Nanobody design against a DUF3343 domain-containing protein from Dethiosulfovibrio

Target sequence: MSEKAYALFQTQSDAQRLHRVLREREISHDVSPTPRDLSRSCGMALRFSITEVTAVSRIAESIKVPIEIAKSPDPPRLGKSSSINVPV

Starting nanobody, numbered sequentially along the chain: QVQLVESGGGLVQAGGSLRLSCAASGRTSSIFSMGWFRQAQGKEREFVATIYLSYDITYYTNSVKGRFTISRDDATNTVYLQMNSLKPEDTAIYYCAASENGRIRMNPPPGYYDYWGQGTQVTVSS

A model of the two together, with the target as the first chain:
Amino acid sequence: MSEKAYALFQTQSDAQRLHRVLREREISHDVSPTPRDLSRSCGMALRFSITEVTAVSRIAESIKVPIEIAKSPDPPRLGKSSSINVPV
Amino acid sequence: QVQLVESGGGLVQAGGSLRLSCAASGRTSSIFSMGWFRQAQGKEREFVATIYLSYDITYYTNSVKGRFTISRDDATNTVYLQMNSLKPEDTAIYYCAASENGRIRMNPPPGYYDYWGQGTQVTVSS
Repeated sequence: MSEKAYALFQTQSDAQRLHRVLREREISHDVSPTPRDLSRSCGMALRFSITEVTAVSRIAESIKVPIEIAKSPDPPRLGKSSSINVPV
Repeated sequence: QVQLVESGGGLVQAGGSLRLSCAASGRTSSIFSMGWFRQAQGKEREFVATIYLSYDITYYTNSVKGRFTISRDDATNTVYLQMNSLKPEDTAIYYCAASENGRIRMNPPPGYYDYWGQGTQVTVSS
């Protein structure tokens, strides 16, 4: 199962700008609500495979959209639990 | 529990080059990113470059893009800053920093970093 990452934003406008450019360049991603455990900034995030982290980072820099990228938390391990509500 | 040691600083003429090294020791498996900051006399410490080790993602402050390159050697837990086309305004104490924070940021502030080196002086003469 491929691990996911999220681009997090300070504003919805920034998220929409990056989303539009990623669509134009056919970079696979989804629009997603910001996961609770990752940030209390803008509620709009972009979700993509960790294999796209470098491409997303370079594009965001080129269009001067400030982002923070966080890896999706791992699912709870067998026999242990996390208080994190993680969509996987 | 991570120690960082910088080396490679010195005096160089404008237009010259230097390569800084930052060797990490101790519990280095927890390090997510390493970077360089600099502080000129009378100024605040400013971000220069960072590398996110698992992804080989790098960011640079605008004034050094195209002249400085951050790189790494995982075998020796060492990060480098290759500084080309040096200018007098690059004169500063250069600090290596490391973070266990798992977030990738374009221009991380100093508080993002958990460990710091002692600094190495770079002086660029005109």

All structures and binding changes described here were computed by a model, not measured.

1. When the binder underwent G102S and R103T in CDR3, its complex with the target was predicted to form less readily. In the starting design, G102 had grazed target I69 and A70, while R103 lay against L38 and E68, hydrogen-bonded to the L38 backbone and formed a salt bridge with E68. Threonine has neither that reach nor that charge, which may explain why no reliable pose emerged. The start remained the reference, the best design so far.

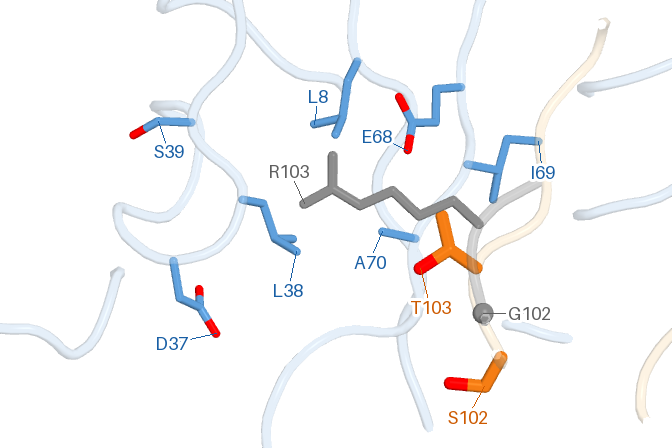
G102S and R103T near target L38, E68 and I69, with old side chains gray, new ones orange and target residues blue. Here and below, any dashes link polar atoms that lie close in one sampled model; only those that persist from model to model count as bonds in the text.

2. Provided M106Q and G111K were present in CDR3, the binder's modelled hold tightened. M106 had rested on target helix residues A60 and E61. Q106 instead lay against loop residue P66 and hydrogen-bonded to the V65 backbone, a plausible fit for its polar amide. Position 111 made no lasting contact before or after, and binder R103 gained packing on target A70. Both mutations were carried into the new reference.

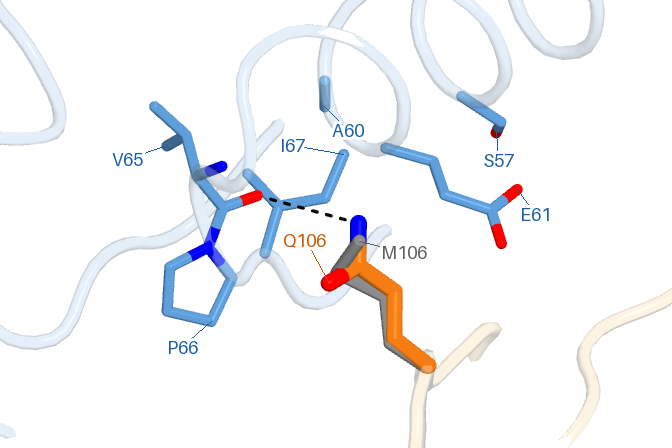
M106Q near target E61, V65 and P66, with the old binder laid onto the new pose.

3. When N101L and R103W were introduced into the reference, predicted binding was greatly weakened. N101 had no steady contact, but R103 packed on target E68 and A70 and paired with the E68 charge. Tryptophan offers bulk without that charge, a possible reason the model could not place this candidate confidently.

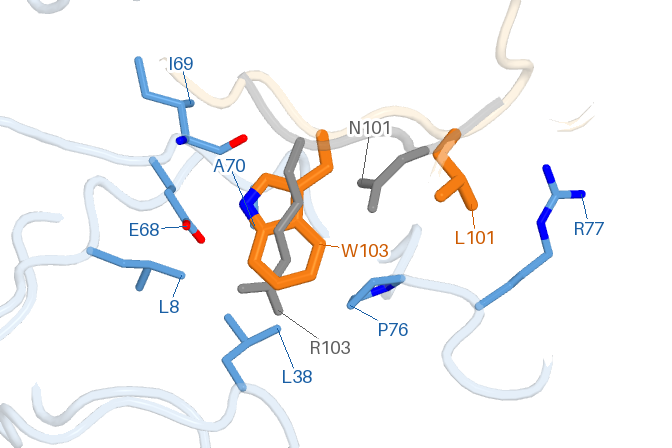
N101L and R103W near target L38, E68 and A70.

4. Per the model, binding after Y55F in CDR2 and R105D in CDR3 moved sharply downward, leaving the pose uncertain. Y55 had packed on target I50 and V53, and phenylalanine removed only its hydroxyl. R105 had formed a salt bridge with target E68, although close to the like-charged R40. Aspartate might suit R40 but repel E68.

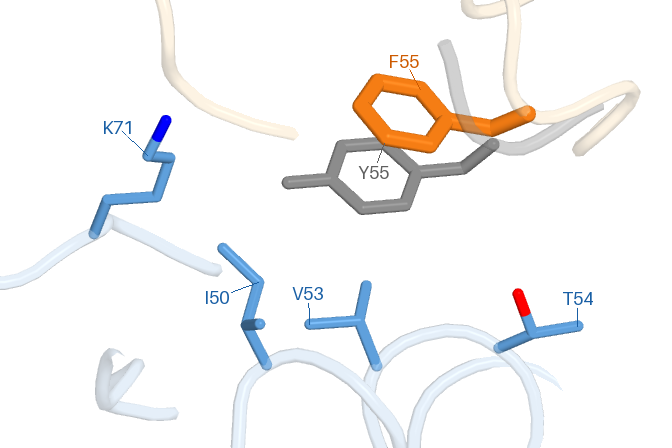
Y55F near target I50 and V53, with the variant laid onto the earlier pose.

5. According to the prediction, the Y55H and N101D candidate bound far worse than the reference. Histidine is smaller and more polar than tyrosine, and perhaps a poorer partner for hydrophobic target I50 and V53. D101 added a charge where no steady contact had existed. Without a dependable pose, neither could be singled out.

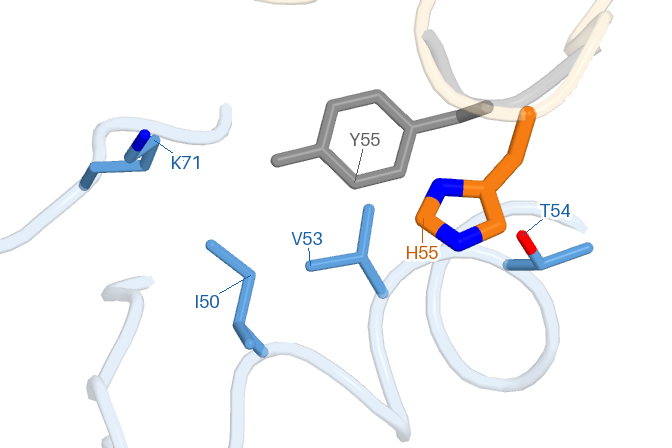
Y55H near target I50 and V53, superimposed on the earlier pose.

6. With R105H and D114N in CDR3, the complex was expected to form less readily. H105 still packed on target E68, but both the salt bridge and the unfavorable approach to R40 disappeared. Position 114 had no stable contact in either form. The lost attraction may have outweighed the relieved repulsion in this setting.

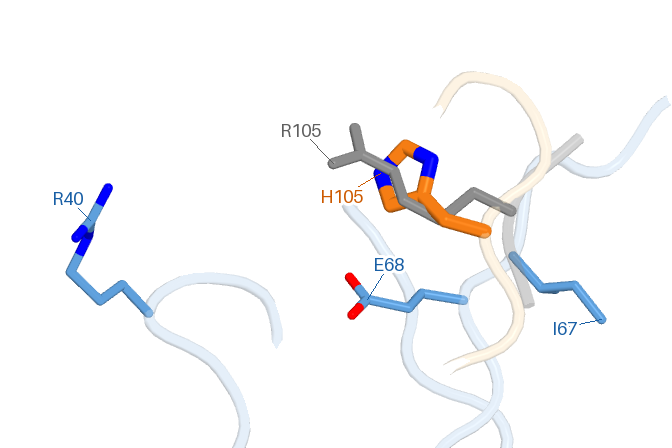
R105H near target R40, I67 and E68.

7. With E100Q and R103M in CDR3, the binder's computed hold loosened greatly, and no convincing pose remained. E100 had not engaged the target steadily. Methionine retained a long, flexible side chain at 103 but could not form a salt bridge with target E68, suggesting that length alone was insufficient.

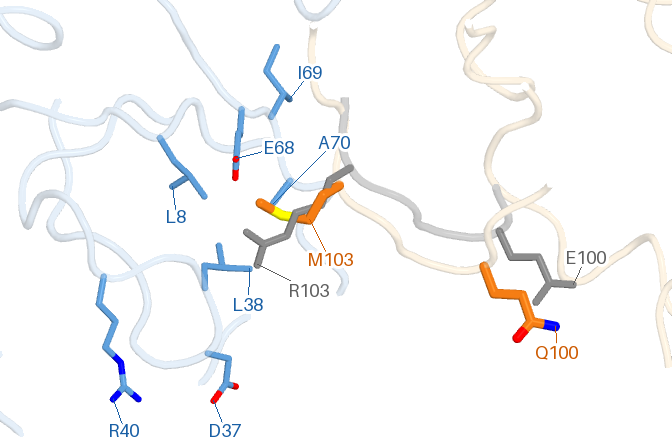
E100Q and R103M near target L38, R40 and E68.

8. When Y113S and D114Y entered the reference's CDR3, predicted binding was severely weakened. Neither original residue had a steady target contact, and the candidate could not be placed reliably, so contacts did not explain the result. A change in loop shape was one possibility.

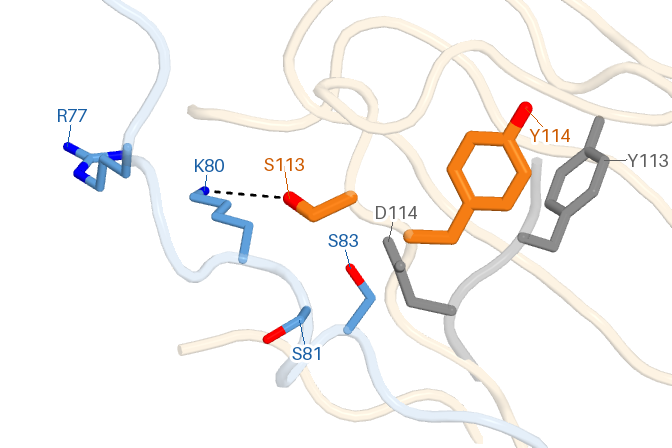
Y113S and D114Y near target R77, K80 and S81.

9. Per the model, binding after Y55H and Y59V in CDR2 fell steeply, with no trustworthy pose. Y55 had covered target I50 and V53, and Y59 had leaned on E61. Both replacements were smaller and may have left these helical surfaces poorly covered.

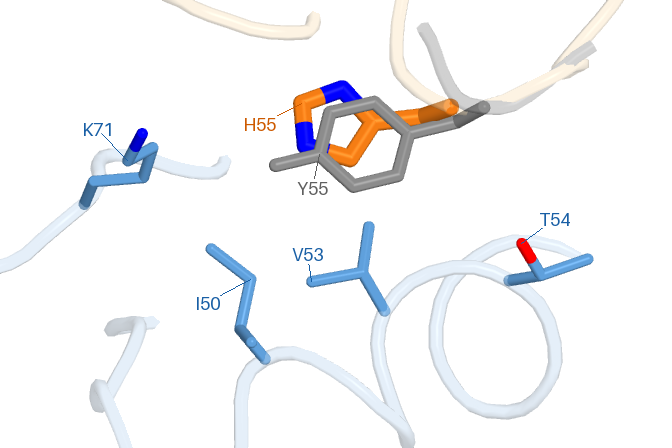
Y55H near target V53 and T54, overlaid on the earlier pose.

10. The Y59G and R103F candidate was predicted to bind far worse than the reference. Glycine removed the ring that had rested on target E61, and phenylalanine removed the charge that had paired with E68. The pose became uncertain, perhaps because two separate supports were altered together.

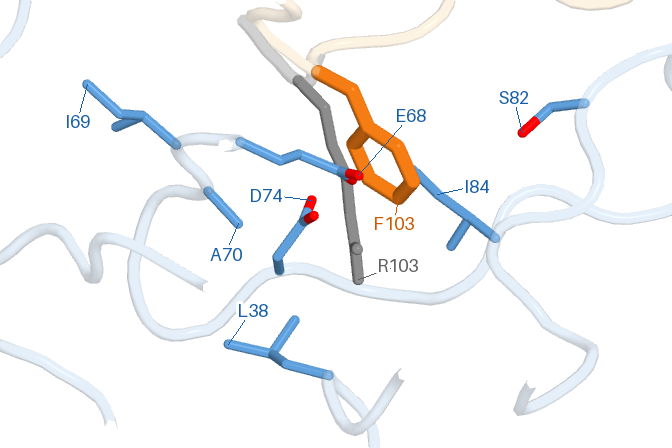
R103F near target L38, E68 and A70, with the variant laid onto the earlier pose.

11. When the binder underwent Y55F and I104T, the modelled complex formed far less readily and lacked a clear pose. Y55 had touched target I50 and V53. In CDR3, I104 had packed on target strand residue I69 and joined it through a backbone-to-backbone hydrogen bond. Such a bond needs no particular side chain, but a substitution may shift the loop that presents it.

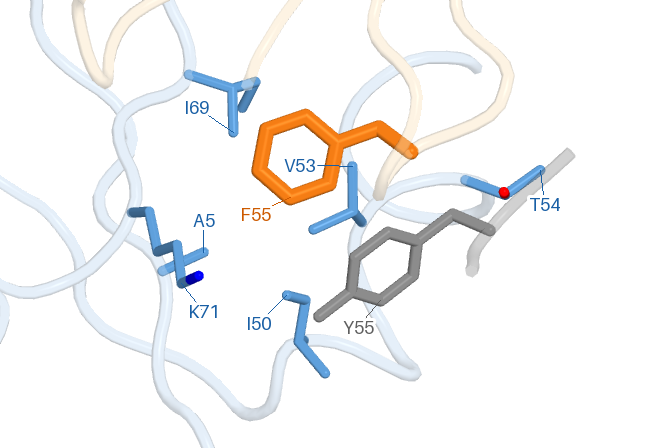
Y55F near target I50, V53 and K71.

12. Provided I104V and R105I were present, the predicted hold loosened markedly. Valine shortened the side chain against target I69, while isoleucine at 105 could not keep the salt bridge to E68. The model found no secure placement, and either change could have been responsible.

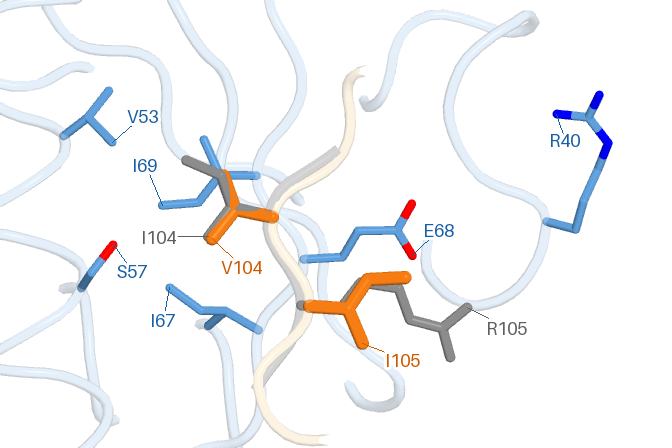
I104V and R105I near target R40, E68 and I69.

13. When Y55F and Y113D were introduced, computed binding was weakened and the pose was unresolved. F55 kept a ring that could in principle cover target I50 and V53, and Y113 had no steady contact to lose. The contacts offered little explanation, and Y55F was again not tested alone.

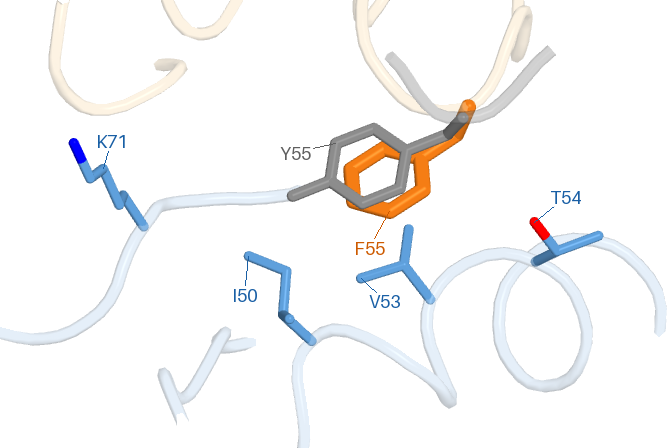
Y55F near target I50, V53 and T54.

14. Per the model, binding after Y55M and R103H moved far downward, without a credible pose. Methionine replaced the ring on target I50 and V53 with a flexible chain. Histidine, shorter than arginine and mostly uncharged, was probably a poor substitute in the salt bridge with target E68.

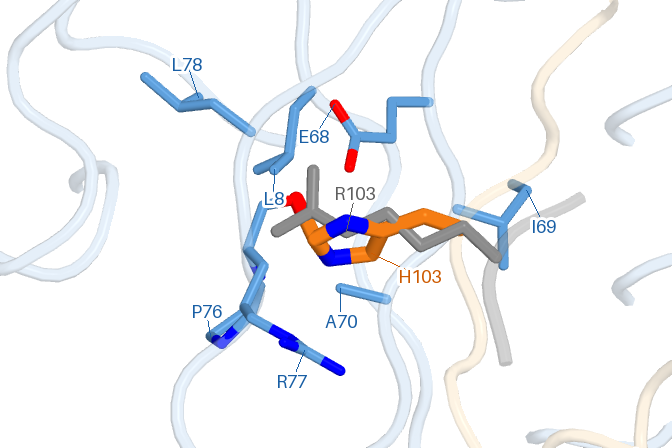
R103H near target E68, I69 and A70.

15. According to the prediction, the candidate with N101G and Y112R in CDR3 bound far better than the reference. Neither position had made a steady contact. Now G101 brushed target R77, while R112 formed a salt bridge with E68 and a hydrogen bond to R77 involving the backbone. Binder R103 hydrogen-bonded to the target L38 backbone, and I104 lost its packing on I69. R105 lost both its E68 salt bridge and its proximity to R40, so R112 may have served E68 at less cost in repulsion. The pair was kept in the new reference.

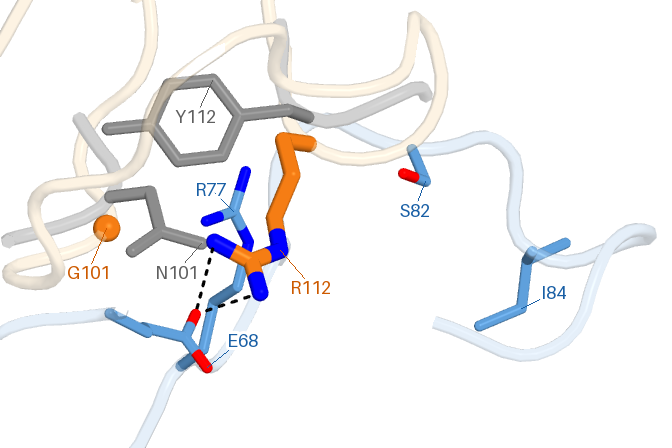
N101G and Y112R near target E68 and R77.

16. With G101R and Y115Q in CDR3, the complex was predicted to form much less readily. The light touch of position 101 on target R77 vanished, and position 115 had no steady contact either way. The pose shifted, and binder D114 lost a salt bridge it had with R77 in the reference. A bulky, positive residue may have been unwelcome beside that target arginine.

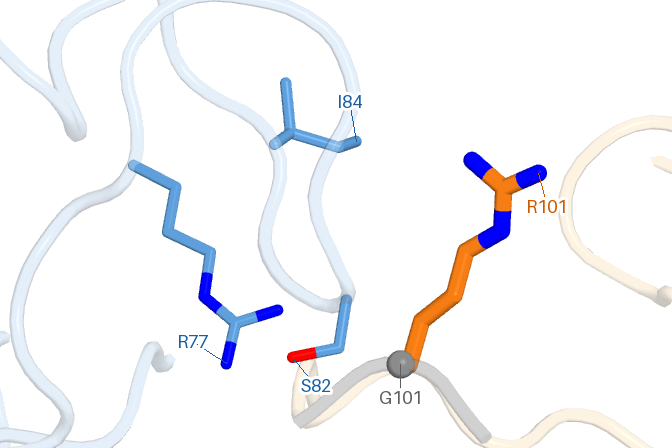
G101R near target R77, S82 and I84.

17. Provided I57S in CDR2 and I104N were present, the expected hold loosened drastically, and the binder could not be positioned with confidence. I57 had packed on target helix residues V53, T54 and S57, while I104 supplied the backbone bond to I69. Smaller, polar replacements may have undermined both patches.

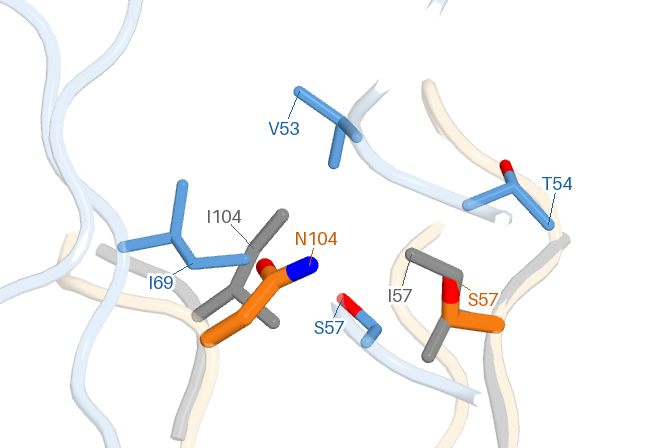
Binder I57S and I104N near target V53, S57 and I69, superimposed on the earlier pose.

18. When S99E and I104F were introduced into CDR3, predicted binding was greatly weakened, leaving no firm pose. S99 had only skimmed target R77, and an acid that might have attracted it did not rescue the pair. The large ring at 104 may have disturbed the backbone pairing with target I69.

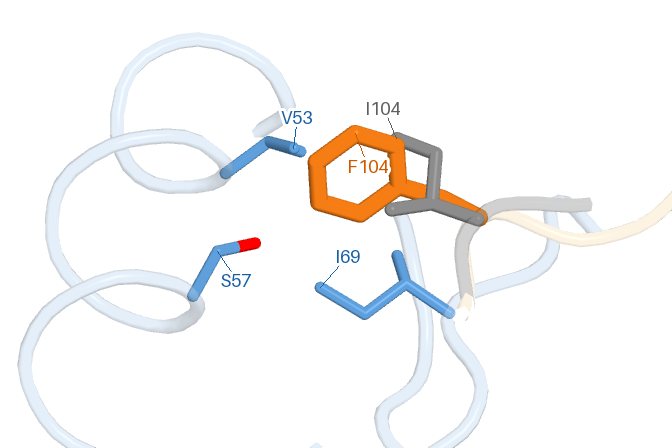
I104F near target V53, S57 and I69, overlaid on the earlier pose.

19. Per the model, binding after I57L in CDR2 and N107R in CDR3 moved upward. Binder L57 still packed on target S57 but no longer on V53 or T54. Position 107, previously without steady contact, formed a salt bridge with target E61. Binder Y55 gained a backbone hydrogen bond with T54 and Q106 a bond to the I67 backbone, while R105 lost its packing on E68. The new polar contacts plausibly outweighed the reduced packing, and both mutations were retained.

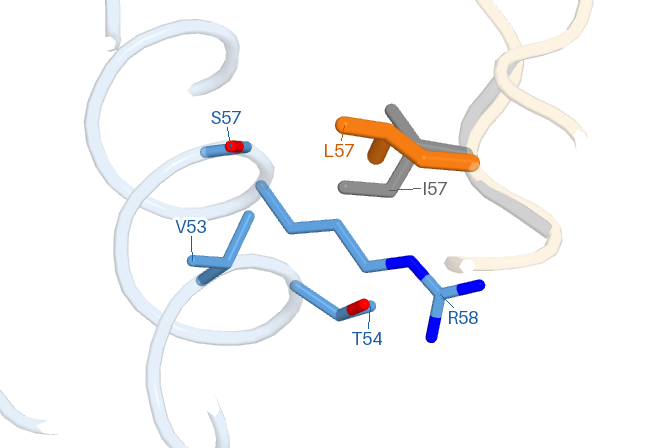
Binder I57L near target V53, T54 and S57.

Candidate 19 was the best overall, with a confidently modelled interface and far better predicted binding than the start. It carried I57L, N101G, M106Q, N107R, G111K and Y112R.

Final sequence: QVQLVESGGGLVQAGGSLRLSCAASGRTSSIFSMGWFRQAQGKEREFVATIYLSYDLTYYTNSVKGRFTISRDDATNTVYLQMNSLKPEDTAIYYCAASEGGRIRQRPPPKRYDYWGQGTQVTVSS

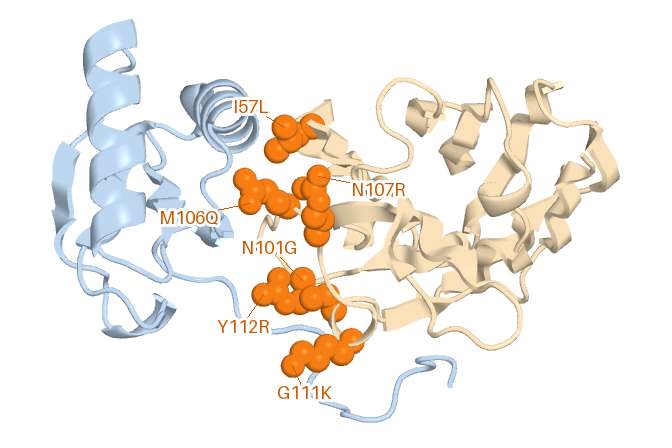
The final complex, with the target pale blue, the binder pale orange and side chains differing from the start as orange spheres.

The predictions favored long, positive side chains facing the target's acids: binder R103 and R112 at E68, and framework K65 and R107 at E61. R103 also reached target D74, A70 and the L38 backbone. Along the target's loop and strand, they favored an amide at binder 106, bonding to the V65 and I67 backbone, and isoleucine at 104, whose backbone paired with I69. The target's helical surface was matched by aromatic or aliphatic residues, with binder Y55 on V53, L57 on S57 and Y59 on E61. At the periphery, binder E100 packed on target L78, and glycine was the favored residue at 101.

The predictions argued against replacing binder Y55, Y59, R103 or I104, and against a bulky positive residue at 101. They also suggested caution at 113 and 114, where changes fared poorly despite no steady contact at the time. Because every candidate carried two mutations, these preferences remained inferences from pairs.